# Shaping a minibinder for a bacterial DNA methyltransferase

The target is a bacterial DNA methyltransferase.

Target sequence: MPSRDELMTRLAEVRDPEINMSIVELGLVYDIQAEENGDVLVTMTLTSPGCPLGPVIRGEAYAKLKEFPQVKDVDVQIVWNPPWDPRTMASEDVRMALGIW

Starting binder sequence: DDEEELRELIELFYEILYSFYYYVELARQRREIIRRMLEELERSGGDEDERRRVYFLYRRQNRNEQDVLAQIYDILDYLRRRIIRLIRRRNQ

Backbone model:
Amino acid sequence: MPSRDELMTRLAEVRDPEINMSIVELGLVYDIQAEENGDVLVTMTLTSPGCPLGPVIRGEAYAKLKEFPQVKDVDVQIVWNPPWDPRTMASEDVRMALGIW
Amino acid sequence: DDEEELRELIELFYEILYSFYYYVELARQRREIIRRMLEELERSGGDEDERRRVYFLYRRQNRNEQDVLAQIYDILDYLRRRIIRLIRRRNQ
């Protein structure tokens, strides 16, 4: 079973379609839980509740994590609590790109 | 469980199709707003700098839309292939 870090690194390849930045670097991924039986739960949020592209991001996260042969089922859950705050959650590179220092 | 996964992938496929339709309408509305801004600037005999800035917004919006559509097509194609594979396994 891949480690949490390995799963997170692969998930970092998924980009928000409108911002074109990694969902991990944006700070949108709150948790990954992986079980020995191959079940993976991703808990994440979106940059805007009004953005209709959440299912696209969920599909891409599913596809990326399924690249590991040990991963059997992927559930990507969207949560709104805590609300996304890029000042505290996004990487330094993303904050600089968005103009939030 | 292949049957549960198949159901979930089919549901996700249709959710992404609905996302596609909503995104196309949203993108159309954004382009309409920019088009009206250009018309207003033309009618006013407008500031060339402002007209140039609005035109750059229009070009950038078009490029972003193409990138989003390509991403949607790619994930739909992936899911279609996955779904077909699961149906073949079920039928064997």
């Amino acid at each position: 079973m891949p480690s949490r870090d390995e799963l997170m690194t692969r998930l970092a390849e998924v980009r928000d379609p409108e911002i074109n930045m990694s969902i991990v670097e944006l700070g949108l991924v709150y948790d990954i839980q992986a079980e020995e039986n191959g079940d993976v739960l991703v808990t994440m949020t979106l940059t805007s509740p009004g953005c209709p592209l959440g299912p696209v991001i969920r599909g891409e996260a599913y596809a990326k994590l399924k690249e590991f042969p040990q991963v059997k089922d992927v559930d990507v859950q969207i949560v709104w609590n805590p609300p996304w705050d890029p000042r505290t959650m996004a990487s330094e590179d993303v904050r600089m790109a968005l103009g939030i220092w | 469980d292949d049957e549960e996964e198949l159901r979930e992938l089919i549901e996700l496929f249709y959710e992404i199709l609905y996302s596609f339709y909503y995104y196309v309408e949203l993108a159309r509305q954004r382009r309409e707003i920019i088009r009206r801004m250009l018309e207003e600037l033309e009618r006013s005999g407008g500031d060339e700098d402002e007209r140039r800035r609005v035109y750059f917004l229009y070009r950038r919006q078009n490029r972003n839309e193409q990138d989003v559509l390509a991403q949607i097509y790619d994930i739909l194609d992936y899911l279609r292939r996955r779904i077909i594979r699961l149906i073949r396994r079920r039928n064997q």

Every structure and binding outcome here comes from computation, and nothing has been measured.

## The binder's two helices

Does Leu12Asn, in helix 1, give the target a stronger partner than the starting design, our first template? No, the prediction is a weaker one. Neither design settles into a reliable pose, so contacts cannot tell us why. Asparagine favors helices less than leucine does, which may contribute.

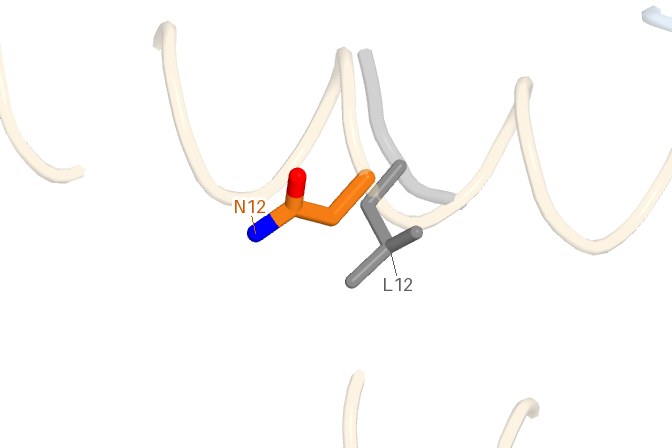
Leu12Asn, with the old binder laid onto the new pose, shows the old side chain in gray and the new in orange, while target residues, blue in close-ups, are too distant to draw. In every panel, a dashed line is a polar contact in that particular model; only those that persist from model to model count as bonds in the text.

Suppose someone claims that Leu57Ile, in helix 2, makes a better binder. Should we agree? We should not, as predicted binding is about equal. The mutation rearranges a hydrocarbon side chain without changing its size, and the binder's placement remains uncertain. We keep the template.

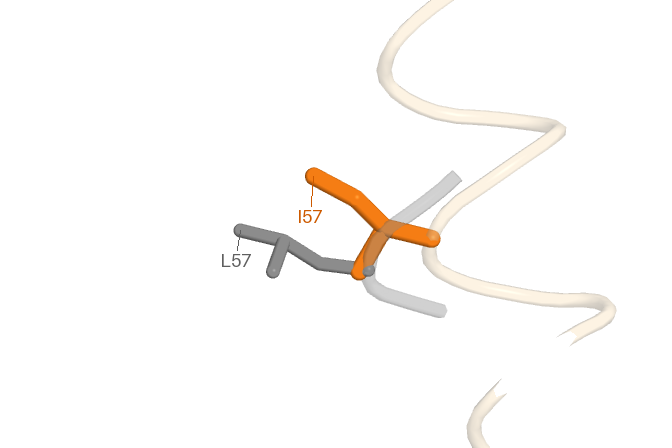
Leu57Ile is shown with no target residue near enough to draw.

Can Arg30Lys, in helix 1, out-bind the template? No, in the model it ties. The positive charge is conserved, and neither version docks convincingly. Arg30 stays.

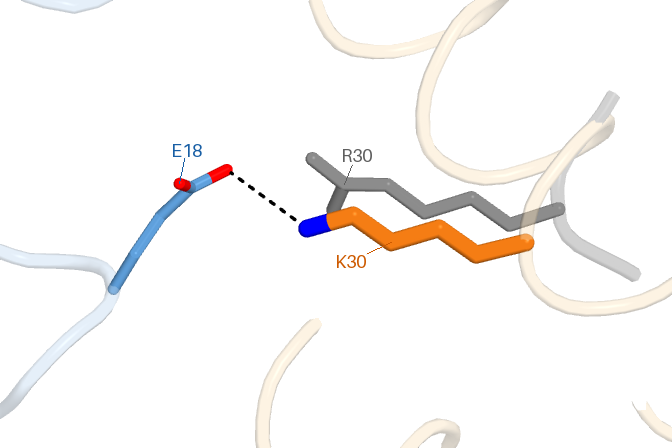
Arg30Lys is shown with target Glu18.

How does Tyr78His, in helix 2, fare against the target? It is predicted to fare worse. Histidine offers a smaller, more polar ring, but without a trustworthy pose for either design we cannot point to a lost contact. Tyr78 stays.

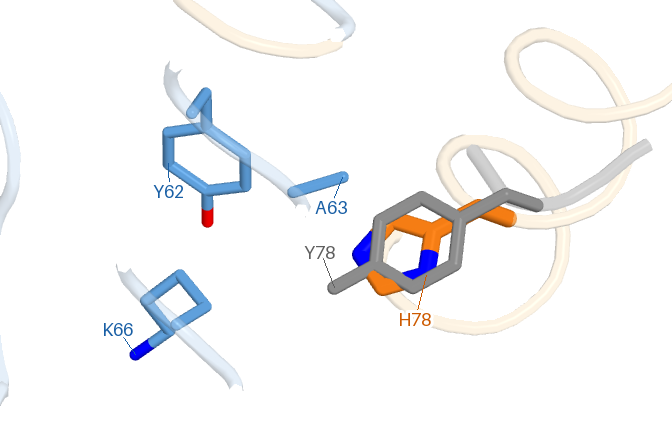
Tyr78His appears with target Tyr62, Ala63 and Lys66.

Would Ile75Leu, also in helix 2, give the target a stronger partner? No, it is computed to be an equivalent one. Moving the side chain's branch point leaves the docking unresolved, and the starting design remains the template.

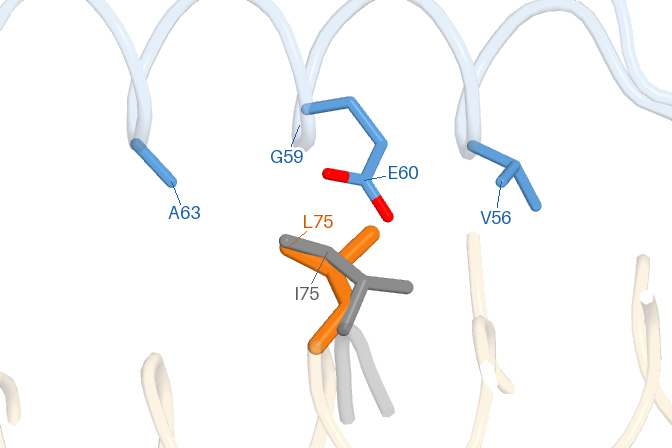
Ile75Leu is drawn with target Val56, Gly59, Glu60 and Ala63.

Would you agree that Asp67Asn, in helix 2, makes a better binder? The prediction agrees that it binds better. The binder now has a credible pose, in which its Asn67 just grazes Pro17 and Asn20 in a target loop.

Such light contact hardly explains the gain. However, that loop also carries Asp16 and Glu18, so replacing a negative carboxylate with a neutral amide plausibly relieves repulsion. This candidate becomes the template.

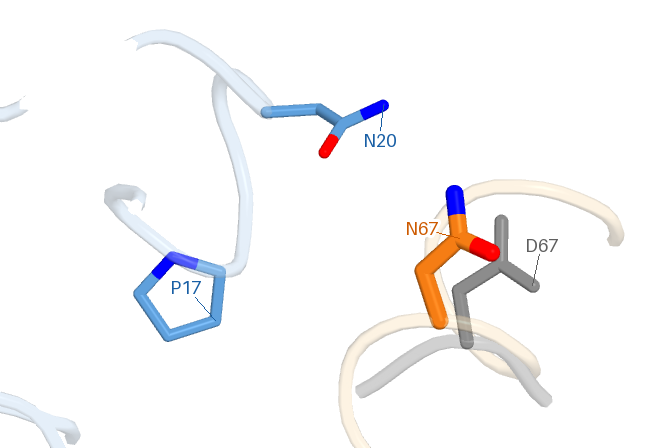
Asp67Asn is shown with target Pro17 and Asn20.

Can Ile75Leu out-bind the template now that Asn67 is present? No, its predicted binding falls short. Binder Ile75 rests against Gly59 and Glu60 in a target helix. Leucine keeps those contacts and reaches target Val56, while binder Leu79 gains packing against target Tyr62 and binder Arg82 hydrogen-bonds to the same tyrosine.

But binder Glu5 loses its salt bridge to target Lys66, and binder Val68 loses its packing against target Glu18 and Leu53. The binder seems to shift at a net cost, so Ile75 stays. Notice that the same mutation can have different effects on different templates.

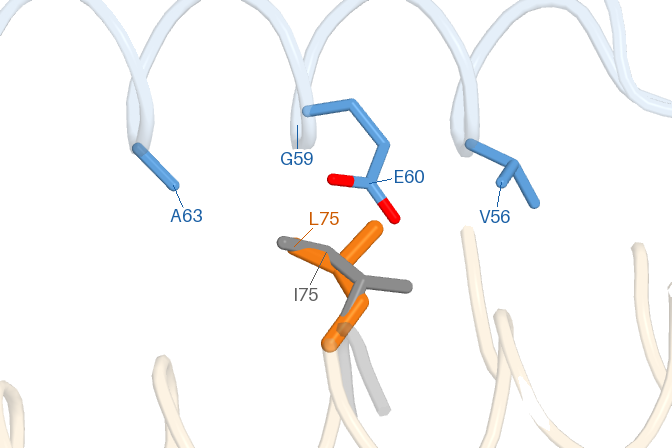
Ile75Leu appears with target Val56, Gly59, Glu60 and Ala63.

## Facing the target's loops

How does Ser19Asp, in helix 1, compare with the template? It fares far worse in the prediction. Binder Ser19 hydrogen-bonds to the backbone of target Pro52, and with aspartate no dependable pose remains. A serine hydroxyl can donate a hydrogen bond to a backbone carbonyl, whereas a charged aspartate cannot, which probably explains the loss. We keep serine.

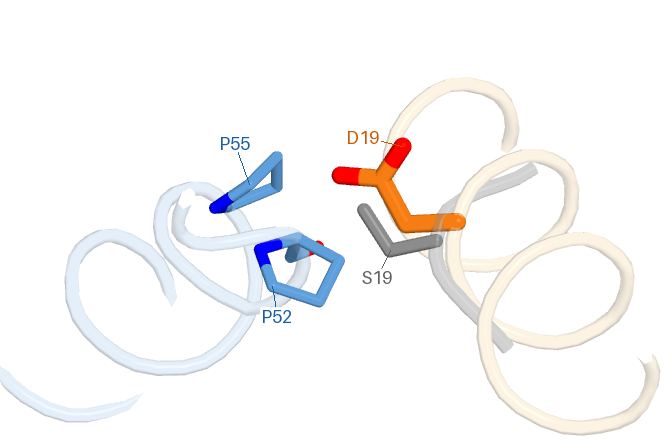
Ser19Asp is drawn with target Pro52 and Pro55.

Does Val68Ile, in helix 2, offer the target a stronger partner? No, a weaker one is expected. Binder Val68 nestles against target Pro17, Glu18 and Leu53, where two loops meet. With isoleucine the docking becomes uncertain, suggesting little room for even one more carbon. Val68 stays.

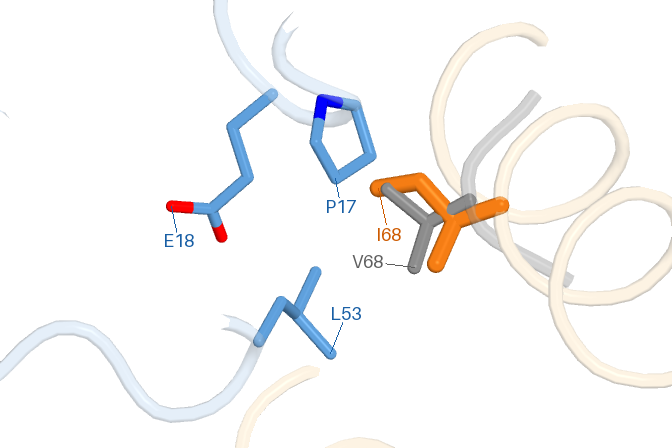
Val68Ile is shown with target Pro17, Glu18 and Leu53.

## Opposite the target's helix

Is it fair to claim that Ile75Arg binds better than the template? No, it is predicted to bind far worse. Isoleucine's fit against target Gly59 and Glu60 gives way to an unresolved pose. Arginine might seem a natural partner for the glutamate, but glycine exposes a shallow surface close to the backbone. Taken with the leucine result, this suggests that isoleucine's compact shape matters, and we retain it.

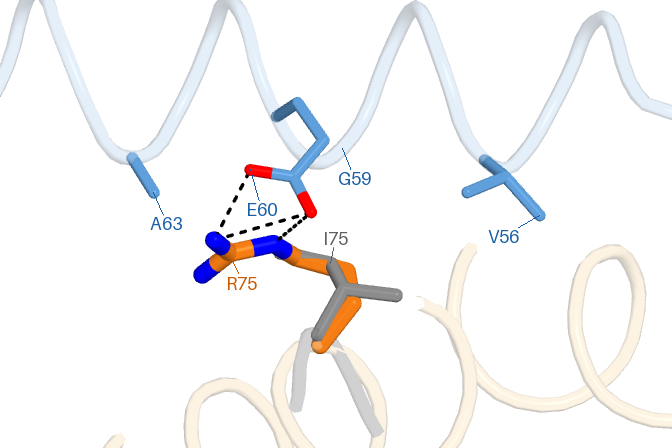
Ile75Arg appears with target Val56, Gly59, Glu60 and Ala63.

Can Ile72Lys, a turn earlier on helix 2, out-bind the template? No, it falls far short in the model. Binder Ile72 lies against target Val56, and the lysine candidate cannot be placed reliably. A long, charged side chain is probably costly to bury against this hydrophobic surface. The template is unchanged.

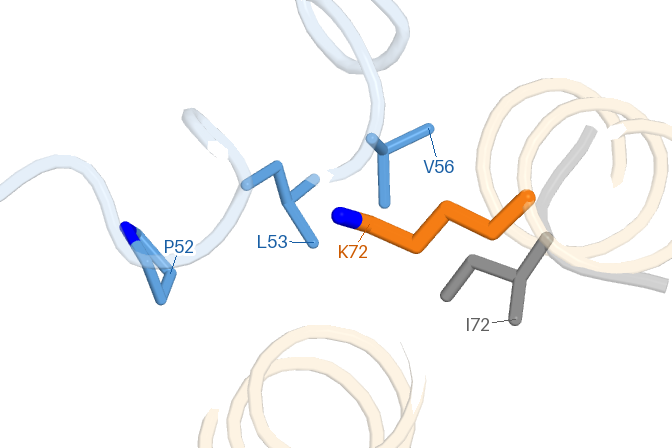
Ile72Lys, laid onto the earlier design's pose, is shown with target Pro52, Leu53 and Val56.

How does Ile72Met fare at the same site? Its computed binding is also far worse, and we set it aside. Again the pose with its contact to target Val56 is no longer dependable. Since methionine is uncharged and hydrophobic, charge alone cannot explain both results. Length and flexibility are the likelier shared problem.

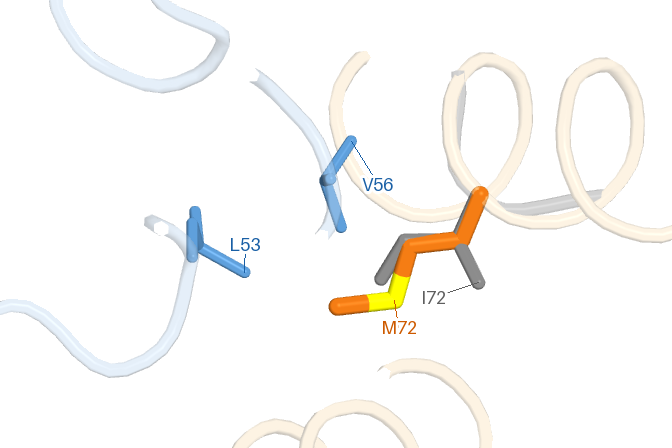
Ile72Met is drawn with target Leu53 and Val56.

Would Gln71Leu, next door on helix 2, make a stronger partner? No, the model gives a far weaker one. Binder Gln71 lies against target Pro17 and Glu60, and hydrogen-bonds to Glu60 and the backbone of target Arg15. Leucine's side chain can form neither bond, a likely reason that this candidate finds no clear pose. Gln71 stays.

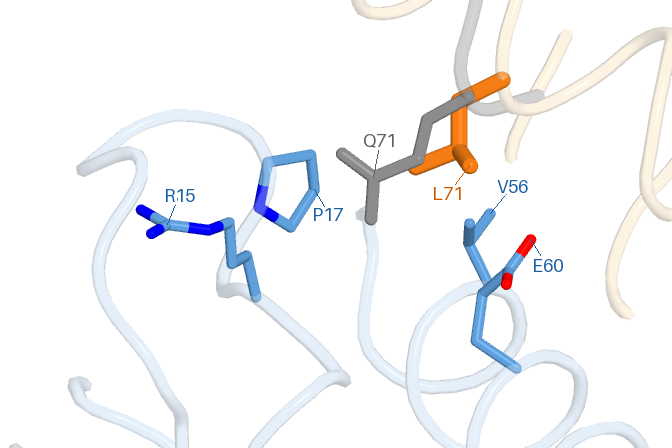
Gln71Leu is shown with target Arg15, Pro17, Val56 and Glu60.

Suppose we claim that Glu15Arg, in helix 1, improves binding. Does the prediction agree? It disagrees, giving far worse binding. Binder Glu15 contacts target Pro55 and forms a salt bridge with target Arg58. Reversing the charge would bring positive groups together, which may be why the docking becomes unreliable. We keep glutamate.

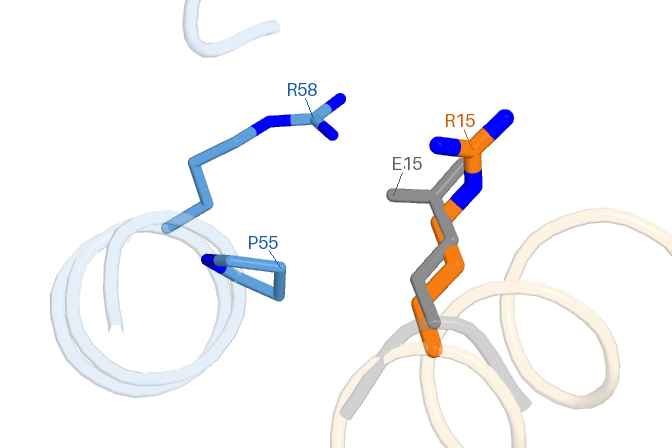
Glu15Arg appears with target Pro55 and Arg58.

Can Gln71Asn out-bind the template? No, it is predicted to fall short. Asparagine only brushes target Pro17 and Glu60, without glutamine's hydrogen bonds to target Arg15 and Glu60. The amide is still there, but on a side chain one carbon shorter it apparently cannot reach. Gln71 stays.

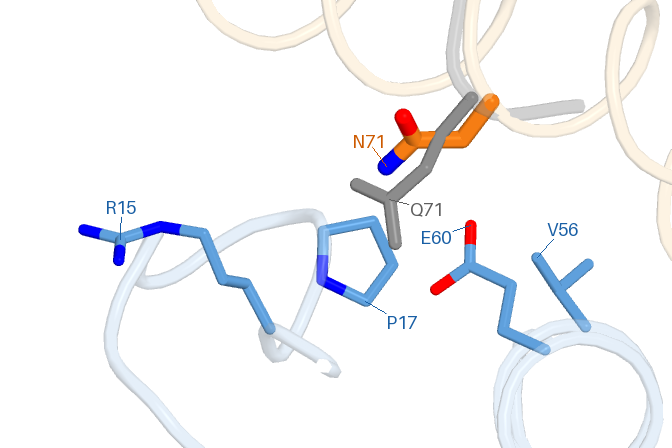
Gln71Asn is drawn with target Arg15, Pro17, Val56 and Glu60.

## Along the middle of helix 2

How does Asn64Met fare compared with the template? It is predicted to fare far better. Binder Asn64 makes only glancing contact with target Pro17 and Glu18. Methionine settles against Glu18, and binder Tyr23, on helix 1, gains a hydrogen bond to that same residue.

Glutamate has a hydrocarbon stem beneath its charged tip. Methionine may cover the stem while leaving the tip available to tyrosine. This candidate becomes the template, carrying Asn64Met/Asp67Asn.

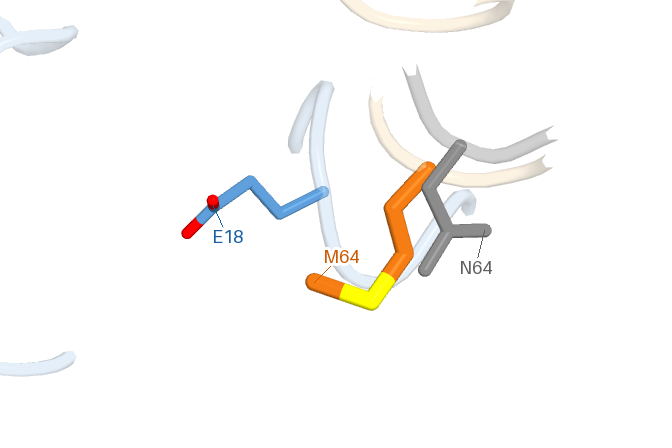
Asn64Met is shown with target Glu18.

Does Ile72Val give the target a stronger partner than this template? Yes, a stronger one is predicted. Valine keeps the contact with target Val56. Elsewhere, binder Ser19 gains packing against target Pro55, binder Tyr23 meets target Pro52, and binder Asn67 hydrogen-bonds to the backbone of target Glu18. Binder Gln71 gives up its hydrogen bond to target Glu60.

A smaller side chain may let both helices sit closer, which would also fit the results for the longer lysine and methionine. Val72 joins the template.

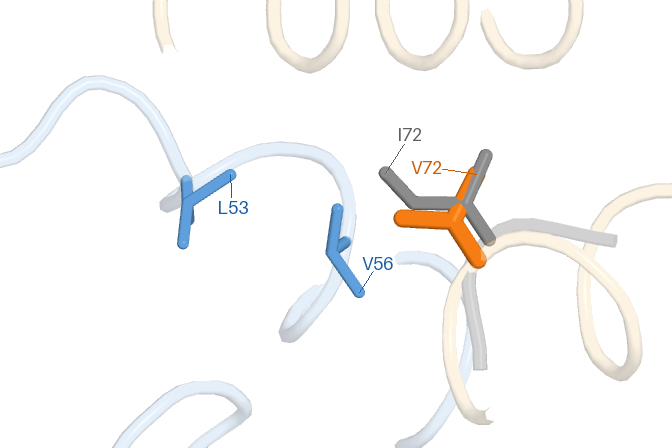
Ile72Val appears with target Leu53 and Val56.

Would you agree that Gln71Val makes a better binder? The model disagrees, and has it binding worse. Valine still lies against target Pro17 and Glu60, but lacks glutamine's contact with target Val56 and its hydrogen bond to the backbone of target Arg15. Binder Asn67 also loses its bond to the backbone of target Glu18, and binder Val68 its backbone bond with target Pro17.

Leucine, asparagine and valine together suggest that this position needs both reach and a polar tip. Gln71 stays.

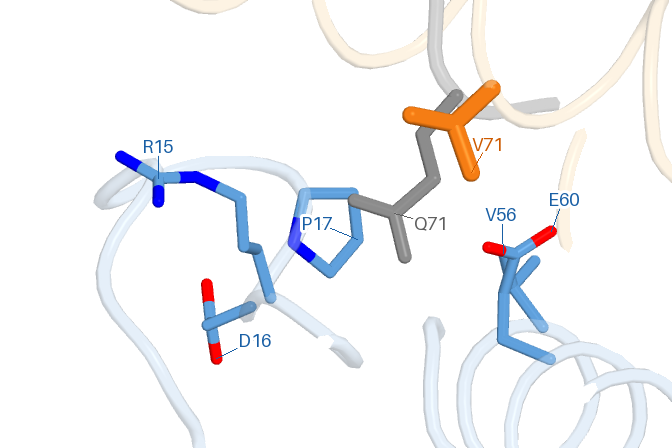
Gln71Val is drawn with target Arg15, Asp16, Pro17, Val56 and Glu60.

## The whole interface

The best design overall is Asn64Met/Asp67Asn/Ile72Val, which has a confidently modelled interface and is predicted to bind far better than the start.

Its sequence: DDEEELRELIELFYEILYSFYYYVELARQRREIIRRMLEELERSGGDEDERRRVYFLYRRQNRMEQNVLAQVYDILDYLRRRIIRLIRRRNQ

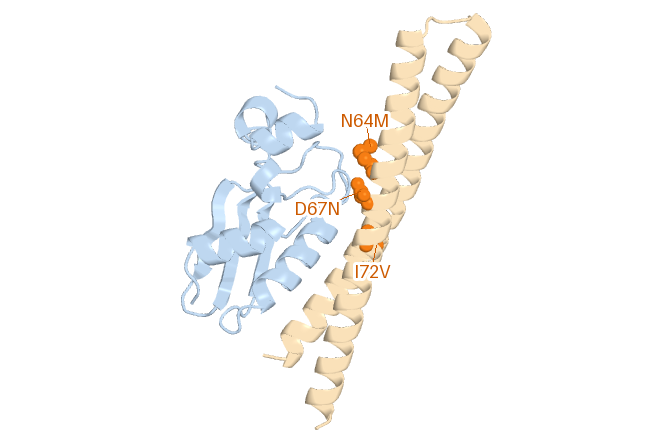
The whole final complex shows the target in pale blue and the binder in pale orange, with side chains that differ from the start as orange spheres.

So what does this target want from a binder? Along its acidic loop, from Arg15 to Asn20, the predictions favor uncharged side chains on helix 2. These are methionine at binder position 64 for packing, asparagine at 67, compact valine at 68, and glutamine at 71 to reach the backbone. From helix 1, Tyr23 and Arg30 meet target Glu18 with a hydrogen bond and a salt bridge, respectively.

Against target Val56, Gly59 and Glu60, the predictions favor hydrophobic side chains that branch near the backbone, with valine at binder position 72 and isoleucine at 75. Near target Pro52 and Pro55, they favor a small hydrogen-bond donor at binder position 19 and glutamate over arginine at 15, although the salt bridge to target Arg58 is absent from the final model. Binder Leu9, Tyr78 and Arg82 extend the interface around target Tyr62, but their individual contributions are less certain.

The predictions argue against negative charge at binder positions 19 and 67, positive charge at 15, 72 and 75, extra length at 68 and 72, and a shorter or nonpolar side chain at 71.